Shaping a nanobody to fit the FKBP-type domain of trigger factor

How can one binder satisfy both an oily pocket and its polar rim? The FKBP-type PPIase domain of trigger factor from Francisella tularensis subsp. novicida poses this problem: aromatic and aliphatic side chains cluster among loops that offer amides, acids and exposed backbone. Every structure and binding change described here is a computer prediction, not a laboratory observation.

Target sequence: DDKVTIDFVGKKDGEAFEGGTANDTDVIIGSGQMIPGFEDGIIGMKKGEQKTITVTFPQDYQNKDLAGAETTFDITVKKIQQAELP

Starting nanobody sequence: QVQLVESGGGLVQAGGSLRLSCAVSGRTSSIITLGWFRQAPGKEREFVATINSVGNQTLYADSVKGRFTISRDTAKNMVFLQMNSLKIEDTALYYCAVSRRFLFSPSDFSGEPSYWGQGTQVTVSS

The two are predicted to dock like this:
């Protein structure tokens, strides 16, 4: 349930797709905020680390250009914030 | 339990401008995407613009690029739509919407639990 701040560039067929690039995006691990497989791909990354992950969009994704598509995301971890406990 | 209240709609002559506001309240910490949609009578609701929670990534429908600007005031939990060079075809009921998911395209908004406002009418006359 840590909060990870990332930059990423998503690519389909080697080209960045509109909507697949974001900076300073906060992802709460385990929340389901991203497509399946995305959060799993960033587990264990450290601040400042860069990694390319492969994520396949769900077959039933509403955007037909992305449904079932194999994509890659070039991810940079900017910040990791551990969940606070009371 | 997120509440959305739009304001700023009205009647405006073609070529004019309006600024729409949306006040977002309730449990907002999980919201990652905010946006504006519109629906003209007899037509399906269509995407207008989205902005991420940080405010540094925006998407626009081709029909409004260069004329509309989405922005937000994070401290006040507000999102805005500045509409310039309005055309008759911009006439519609405009909805503010938010999502707890990152949207890789505008169509994702319509398929999942999102919170929608009641809408504010924009009417553009010649």
């Amino acid at each position: 349930d840590d909060k990870v701040t990332i930059d990423f560039v998503g690519k389909k067929d080697g080209e960045a797709f509109e909507g697949g690039t974001a900076n300073d995006t906060d992802v709460i691990i385990g929340s389901g905020q991203m497509i399946p497989g995305f959060e799993d791909g960033i587990i264990g990354m450290k601040k400042g680390e860069q990694k390319t992950i492969t994520v396949t969009f769900p077959q039933d994704y509403q955007n037909k250009d992305l449904a079932g598509a194999e994509t890659t995301f070039d991810i940079t971890v900017k910040k990791i914030q551990q969940a606070e406990l009371p | 339990q997120v509440q959305l209240v739009e304001s700023g709609g009205g009647l405006v002559q073609a070529g004019g401008s309006l600024r729409l506001s949306c006040a977002v309240s309730g449990r907002t910490s999980s919201i990652i995407t905010l946006g504006w949609f519109r629906q003209a009578p007899g037509k399906e609701r269509e995407f207008v613009a989205t902005i991420n929670s940080v405010g540094n990534q925006t998407l626009y429908a081709d029909s409004v690029k260069g004329r509309f600007t989405i922005s937000r005031d994070t401290a006040k939990n507000m999102v805005f739509l500045q509409m310039n060079s309005l055309k008759i075809e911009d006439t519609a009921l405009y909805y503010c919407a938010v999502s707890r998911r990152f949207l890789f395209s505008p169509s994702d908004f319509s398929g999942e639990p999102s919170y929608w406002g009641q809408g504010t009418q924009v009417t553009v006359s010649s």

Residues are numbered sequentially along each chain, not by an antibody scheme. At the start, the binder's CDR3 covers the hydrophobic cluster, while CDR2 runs along target residues E18 to D24. Each variant is made from the template, the best design so far, and compared with it. Edited positions always belong to the binder.

Would F to L at position 102, in CDR3, disrupt binding? Yes, binding is predicted to suffer. The original ring rests against target F8, A22, T25 and M34, while its backbone hydrogen-bonds to that of Q33. With leucine, no reliable binding arrangement emerges. Leucine is still hydrophobic, so the broad, flat ring probably matters.

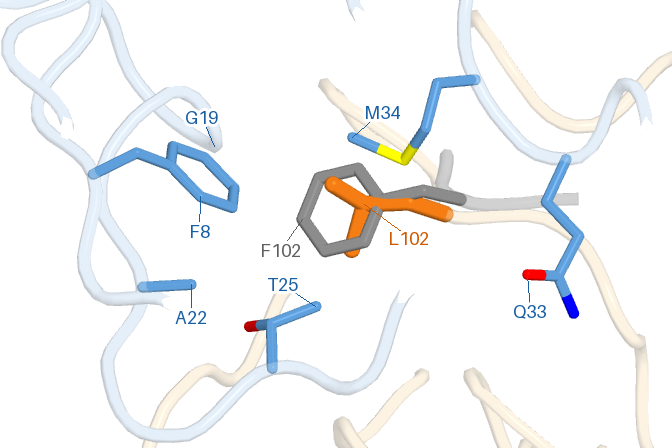
F to L at position 102 near target F8, A22, T25 and M34, with the old side chain gray, the new one orange and target residues blue. Dashes in these pictures mark polar contacts in a single prediction; the text goes by what most predictions agree on, which may be fewer bonds.

Is F to P at position 102 an improvement over the template? No, it is a predicted step backward, and the binder's placement is uncertain. Proline cannot match the ring's reach toward target F8 and M34. It also stiffens the loop and lacks an amide hydrogen, which might compromise the backbone bond to Q33.

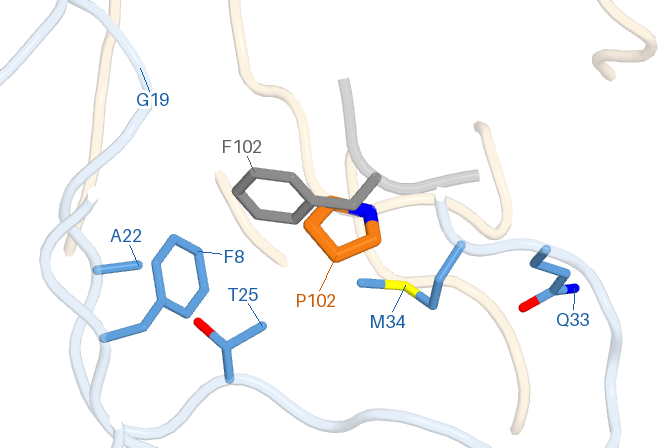
F to P at position 102, with target F8, Q33 and M34.

What does S to G at position 110, in CDR3, do to affinity? It leaves predicted affinity about unchanged. Serine and glycine both merely graze target Q62, so the hydroxyl seems dispensable. Elsewhere, binder V54 and L59 lose contact with target D24 and G19, respectively, at no evident cost. The template stays.

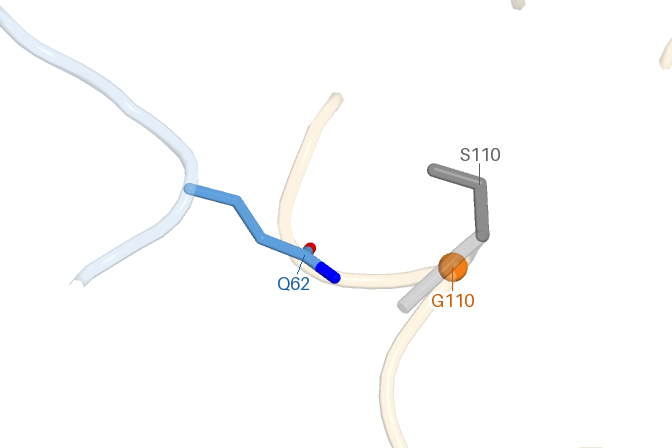
S to G at position 110, beside target Q62.

With V to N at position 54, L to N at position 59 and F to Q at position 104, would the binder hold more firmly? No, less firmly in the prediction, with no dependable placement. In CDR2, V54 lay against target D24, and L59 against E18 and G19. In CDR3, F104 nestled among target F8, F17, M34, I35, F57 and F73. Burying a polar amide there is probably costly, but the three edits cannot be separated.

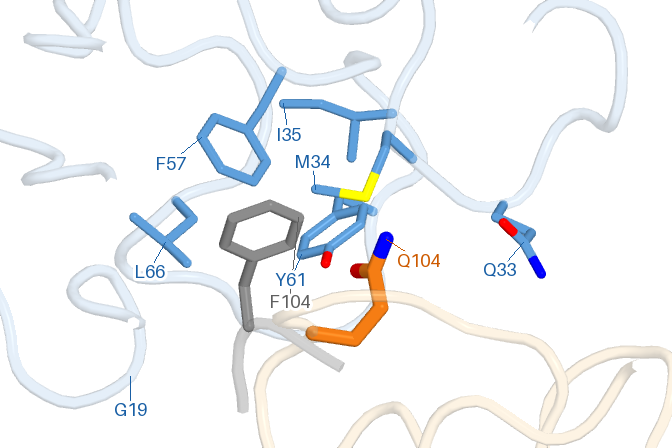
F to Q at position 104, overlaid on the earlier design's pose, with target M34, I35, F57 and Y61.

Is binding enhanced by F to S at position 104 alone? No, predicted binding is diminished, and the complex becomes uncertain. A small, polar serine would leave the space among target F17, I35, F57 and F73 largely empty, suggesting that this pocket needs filling.

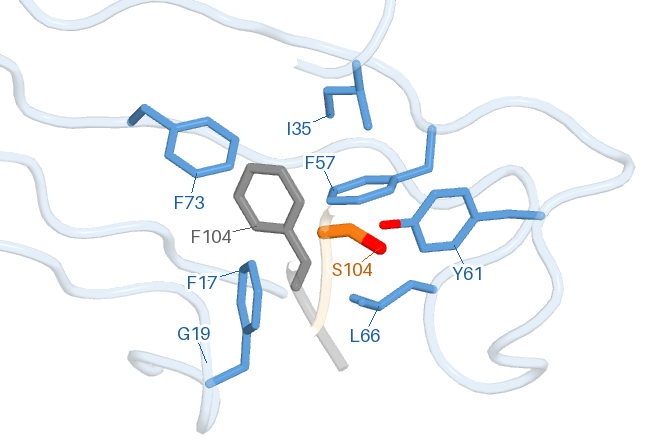
F to S at position 104, overlaid on the earlier design's pose, with target F17, I35, F57 and F73.

Would R to E at position 101, S to N at position 107 and S to T at position 110 disrupt binding? Yes, the model expects weaker binding and settles on no clear arrangement. These CDR3 residues only skimmed the target: R101 at G32 and Q33, S107 at Q62 and N63, and S110 at Q62. Such light contacts do not explain the loss, though the charge reversal might unsettle the loop.

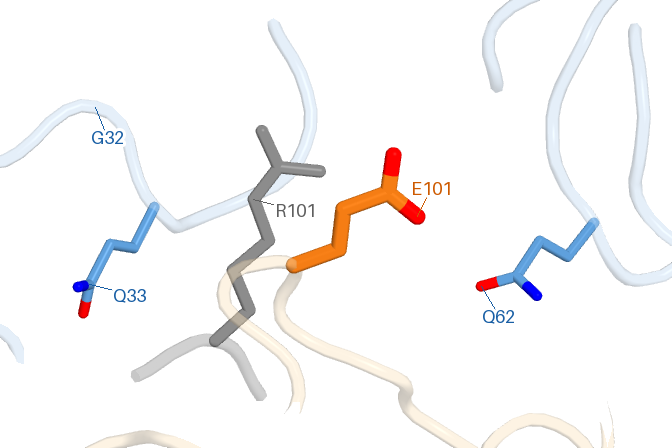
R to E at position 101, with target G32, Q33 and Q62.

Is N to L at position 52, in CDR2, an improvement? No, it is predicted to be on par, so the template stays. Asparagine brushes target N23 and T25, whereas the similarly sized leucine brushes A22 and T25. Binder V54 loses its contact with target D24, and binder N56 its hydrogen bond to the N23 backbone, without apparent penalty.

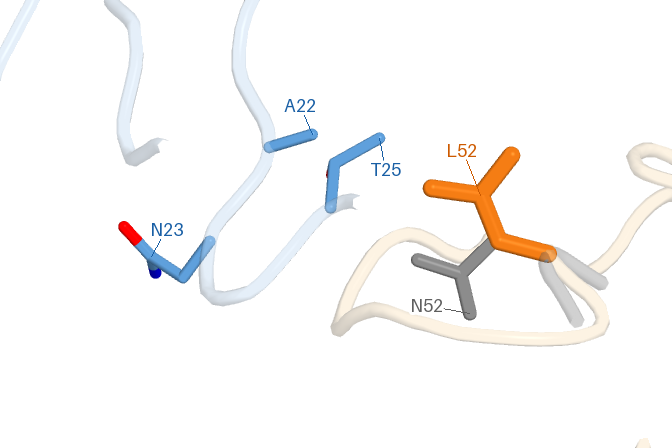
N to L at position 52, with target A22, N23 and T25.

What does S to E at position 107 do to affinity? It raises predicted affinity, and this variant becomes the template. Serine hardly reached target Q62 and N63, but the longer glutamate hydrogen-bonds to N63. A carboxylate is a good partner for an amide, and this gain apparently outweighs the lost bond between the binder's G111 backbone and target Q62.

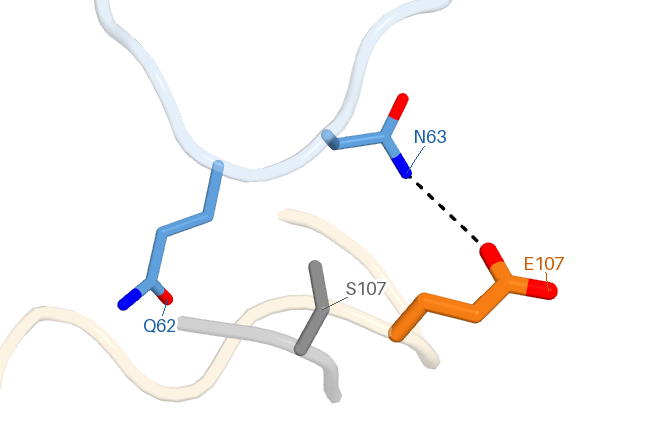
S to E at position 107, with target Q62 and N63.

With V to S at position 54, Q to S at position 57 and L to A at position 103, would the binder hold more firmly? Yes, more firmly by prediction, and all three edits enter the template. S54 keeps valine's contact with target D24 and adds a hydrogen bond to its backbone. Position 57 stays against target A22, but its hydrogen bond moves from the backbone of G19, its partner in the outgoing template, to that of N23. In CDR3, position 103 grazes target G19 either way. Binder N52 also gains a bond to target T25, and binder N56 settles against N23. Small hydroxyl groups may suit this exposed backbone, although no single edit can take the credit.

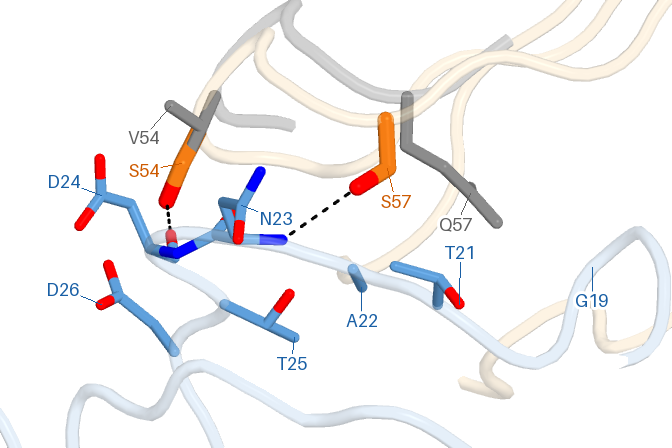
Q to S at position 57 and V to S at position 54, with target G19, A22, N23 and D24.

Is binding enhanced by S to D at position 114, in CDR3? No, predicted binding is essentially unaltered, and the edit is dropped. Neither residue makes lasting contact with the target, so the added charge has no obvious partner.

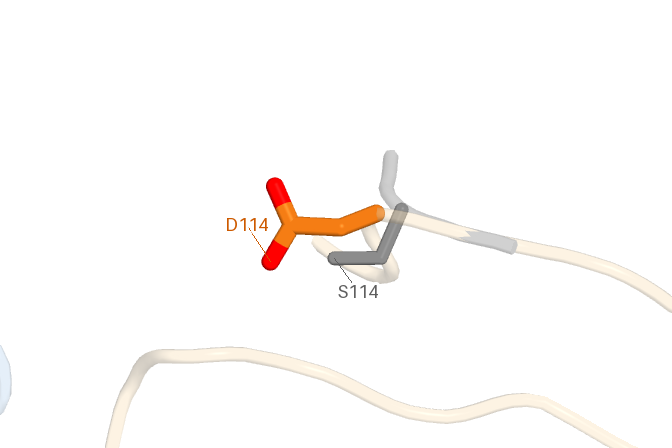
S to D at position 114, with no target residue close enough to draw.

Would F to L at position 104 disrupt binding? Yes, severely in the prediction, leaving no trustworthy placement. The template's ring contacts target F8, M34, I35, F57 and F73. Since leucine and serine both fall short, hydrophobicity alone seems insufficient: the pocket probably favors a full-sized aromatic ring that can meet its own phenylalanines.

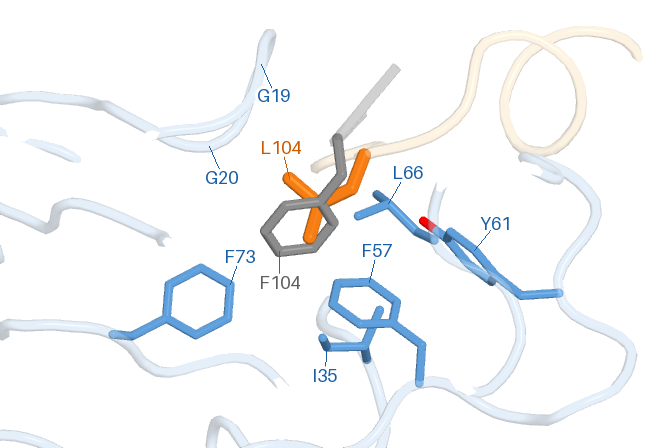
F to L at position 104, with target I35, F57, Y61 and F73.

Is the variant with S to F at position 54, F to L at position 102 and S to R at position 105 an improvement? No, it is a large predicted step backward, with the complex unresolved. It gives up the S54 hydroxyl at target D24, the F102 ring at F8 and M34, and the CDR3 serine that hydrogen-bonds to N63. Leucine at 102 was already unfavorable alone; the two bulky replacements may add crowding.

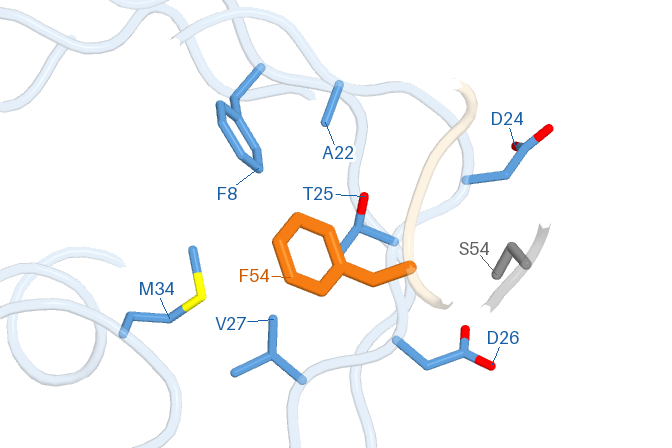
S to F at position 54, overlaid on the earlier design's pose, with target D24, T25 and D26.

What do F to I at position 102, S to R at position 105 and D to G at position 108 do to affinity? They lower it sharply in the model, which cannot place the binder reliably. Besides the ring at target F8 and the serine at N63, this variant removes the CDR3 aspartate that lies against and hydrogen-bonds to target Y61. Any of these losses could contribute.

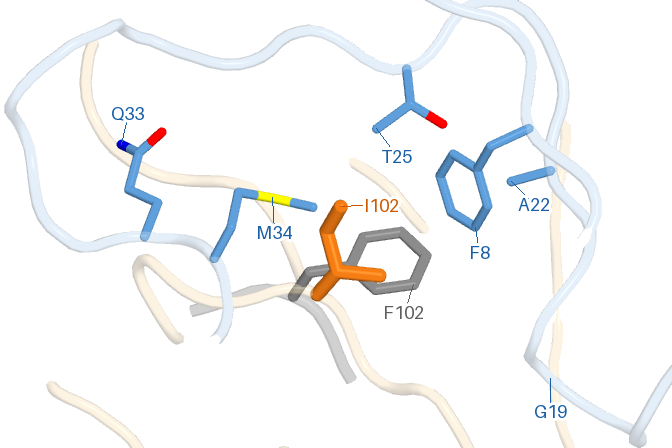
F to I at position 102, with target F8, A22, T25 and M34.

With S to V at position 54, R to E at position 100 and E to S at position 107, would the binder hold more firmly? No, a looser hold is predicted. Valine cannot keep serine's bond to the target D24 backbone. Position 107 goes from resting on target Q62 to skimming Q62 and N63, while CDR3 position 100 grazes Q33 with either charge. Binder N52 also loses its bonds to target N23 and T25. Undoing two earlier edits plausibly hurts, but the charge reversal may too.

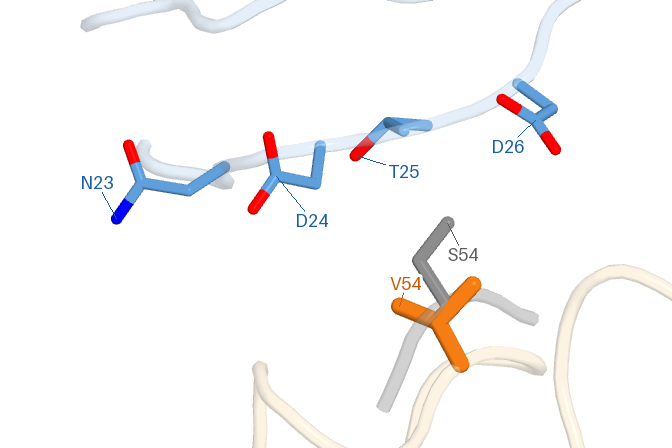
S to V at position 54, with target N23, D24 and T25.

Is binding enhanced by I to L at position 32, in CDR1? Yes, predicted binding is enhanced, and leucine joins the template. Isoleucine lay against target T25 and Q33; leucine keeps only Q33. Binder N52 loses its bonds to target N23 and T25, and binder F102 leaves T25. However, binder R100 now hydrogen-bonds to the target S31 backbone and, through its own backbone, to Q33. The benefit may therefore be indirect, arising from how the loops settle.

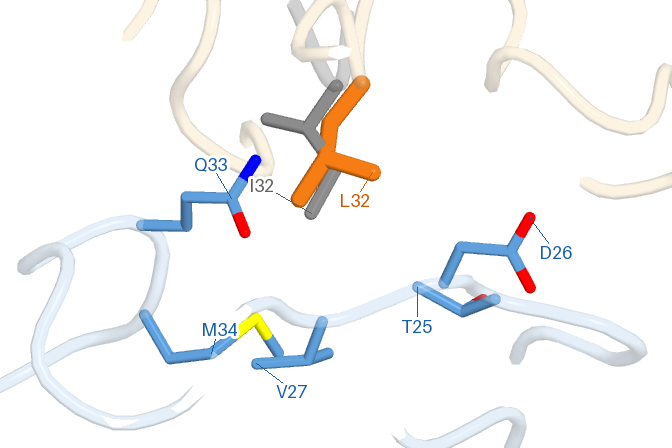
I to L at position 32, with target T25, Q33 and M34.

Would L to V at position 32 disrupt binding? Yes, a large loss is predicted. Valine still contacts target Q33, but both new R100 bonds vanish, as does the bond from the binder's S30 backbone to Q33. A regained bond between binder S105 and target N63 does not compensate. Valine and isoleucine both branch next to the backbone, and valine is also shorter, so leucine's shape may best support the neighboring bonds.

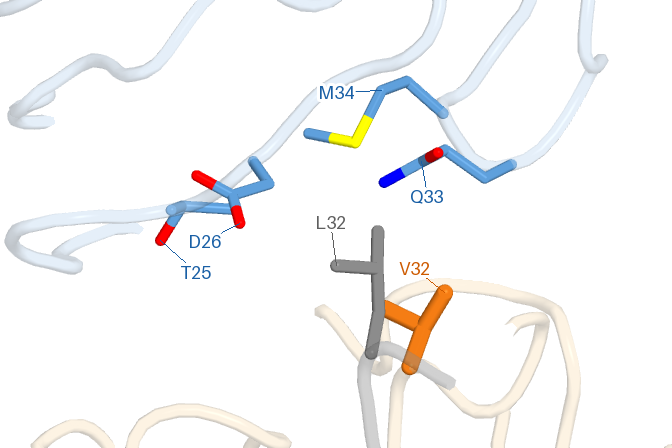
L to V at position 32, with target T25, Q33 and M34.

Is N to H at position 52 an improvement? No, it is a predicted step backward. Asparagine brushed target A22, N23 and T25, whereas histidine makes no stable contact. Binder F102 regains target T25, but binder N56 loses its hold on N23, and binder S57 leaves A22. Since leucine was tolerated here, histidine's rigid ring may be what disturbs CDR2.

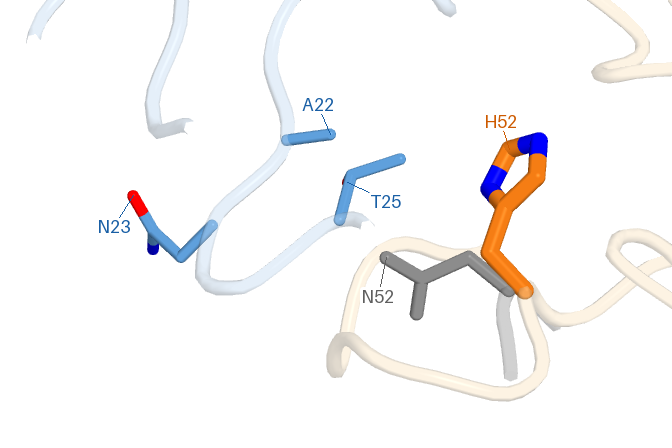
N to H at position 52, with target A22, N23 and T25.

What does N to S at position 56, in CDR2, do to affinity? It raises predicted affinity, and the edit is kept. Serine preserves asparagine's contact and backbone hydrogen bond with target N23, and also nestles against A22. Binder S54 shifts its bond from the target D24 backbone to that of N23. The shorter side chain probably lets the loops fit more closely.

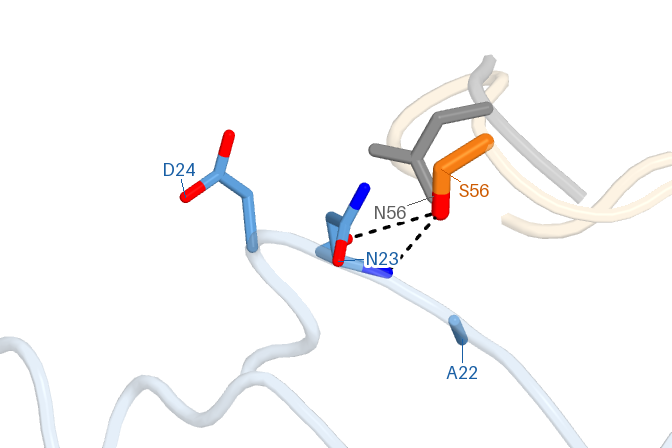
N to S at position 56, with target A22, N23 and D24.

That variant is the best overall. It carries L32, S54, S56, S57, A103 and E107, has a confidently modelled interface, and is predicted to bind far better than the starting nanobody.

Final nanobody sequence: QVQLVESGGGLVQAGGSLRLSCAVSGRTSSILTLGWFRQAPGKEREFVATINSSGSSTLYADSVKGRFTISRDTAKNMVFLQMNSLKIEDTALYYCAVSRRFAFSPEDFSGEPSYWGQGTQVTVSS

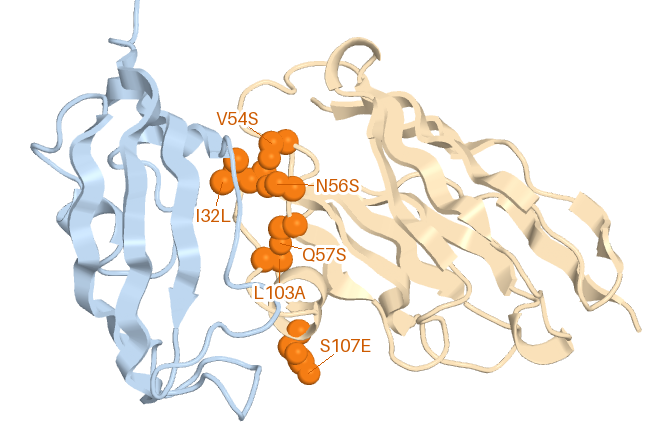
The whole final complex, with the target pale blue, the binder pale orange and side chains that differ from the start as orange spheres.

So what does this target want? The predictions favor two aromatic anchors: binder F104 among target F8, F17, M34, I35, F57 and F73, and binder F102 against F8, A22 and M34. Around them, they favor small hydrogen-bonding side chains, with serines at binder positions 54, 56 and 57 meeting the target backbone at T21 and N23, though only position 56 was tested alone. Glutamate at 107 suits target N63, and leucine at 32 appears to help binder S30 and R100 engage target Q33 and S31.

Binder D108 at target Y61, S105 at N63, L59 at E18 and G19, and the framework K65 salt bridge to E18 also persist, although none was tested singly. Positions 110 and 114 offer little with the edits tried. Above all, the predictions argue against replacing either anchor ring with a smaller side chain, even a hydrophobic one, and against valine at 32 or histidine at 52.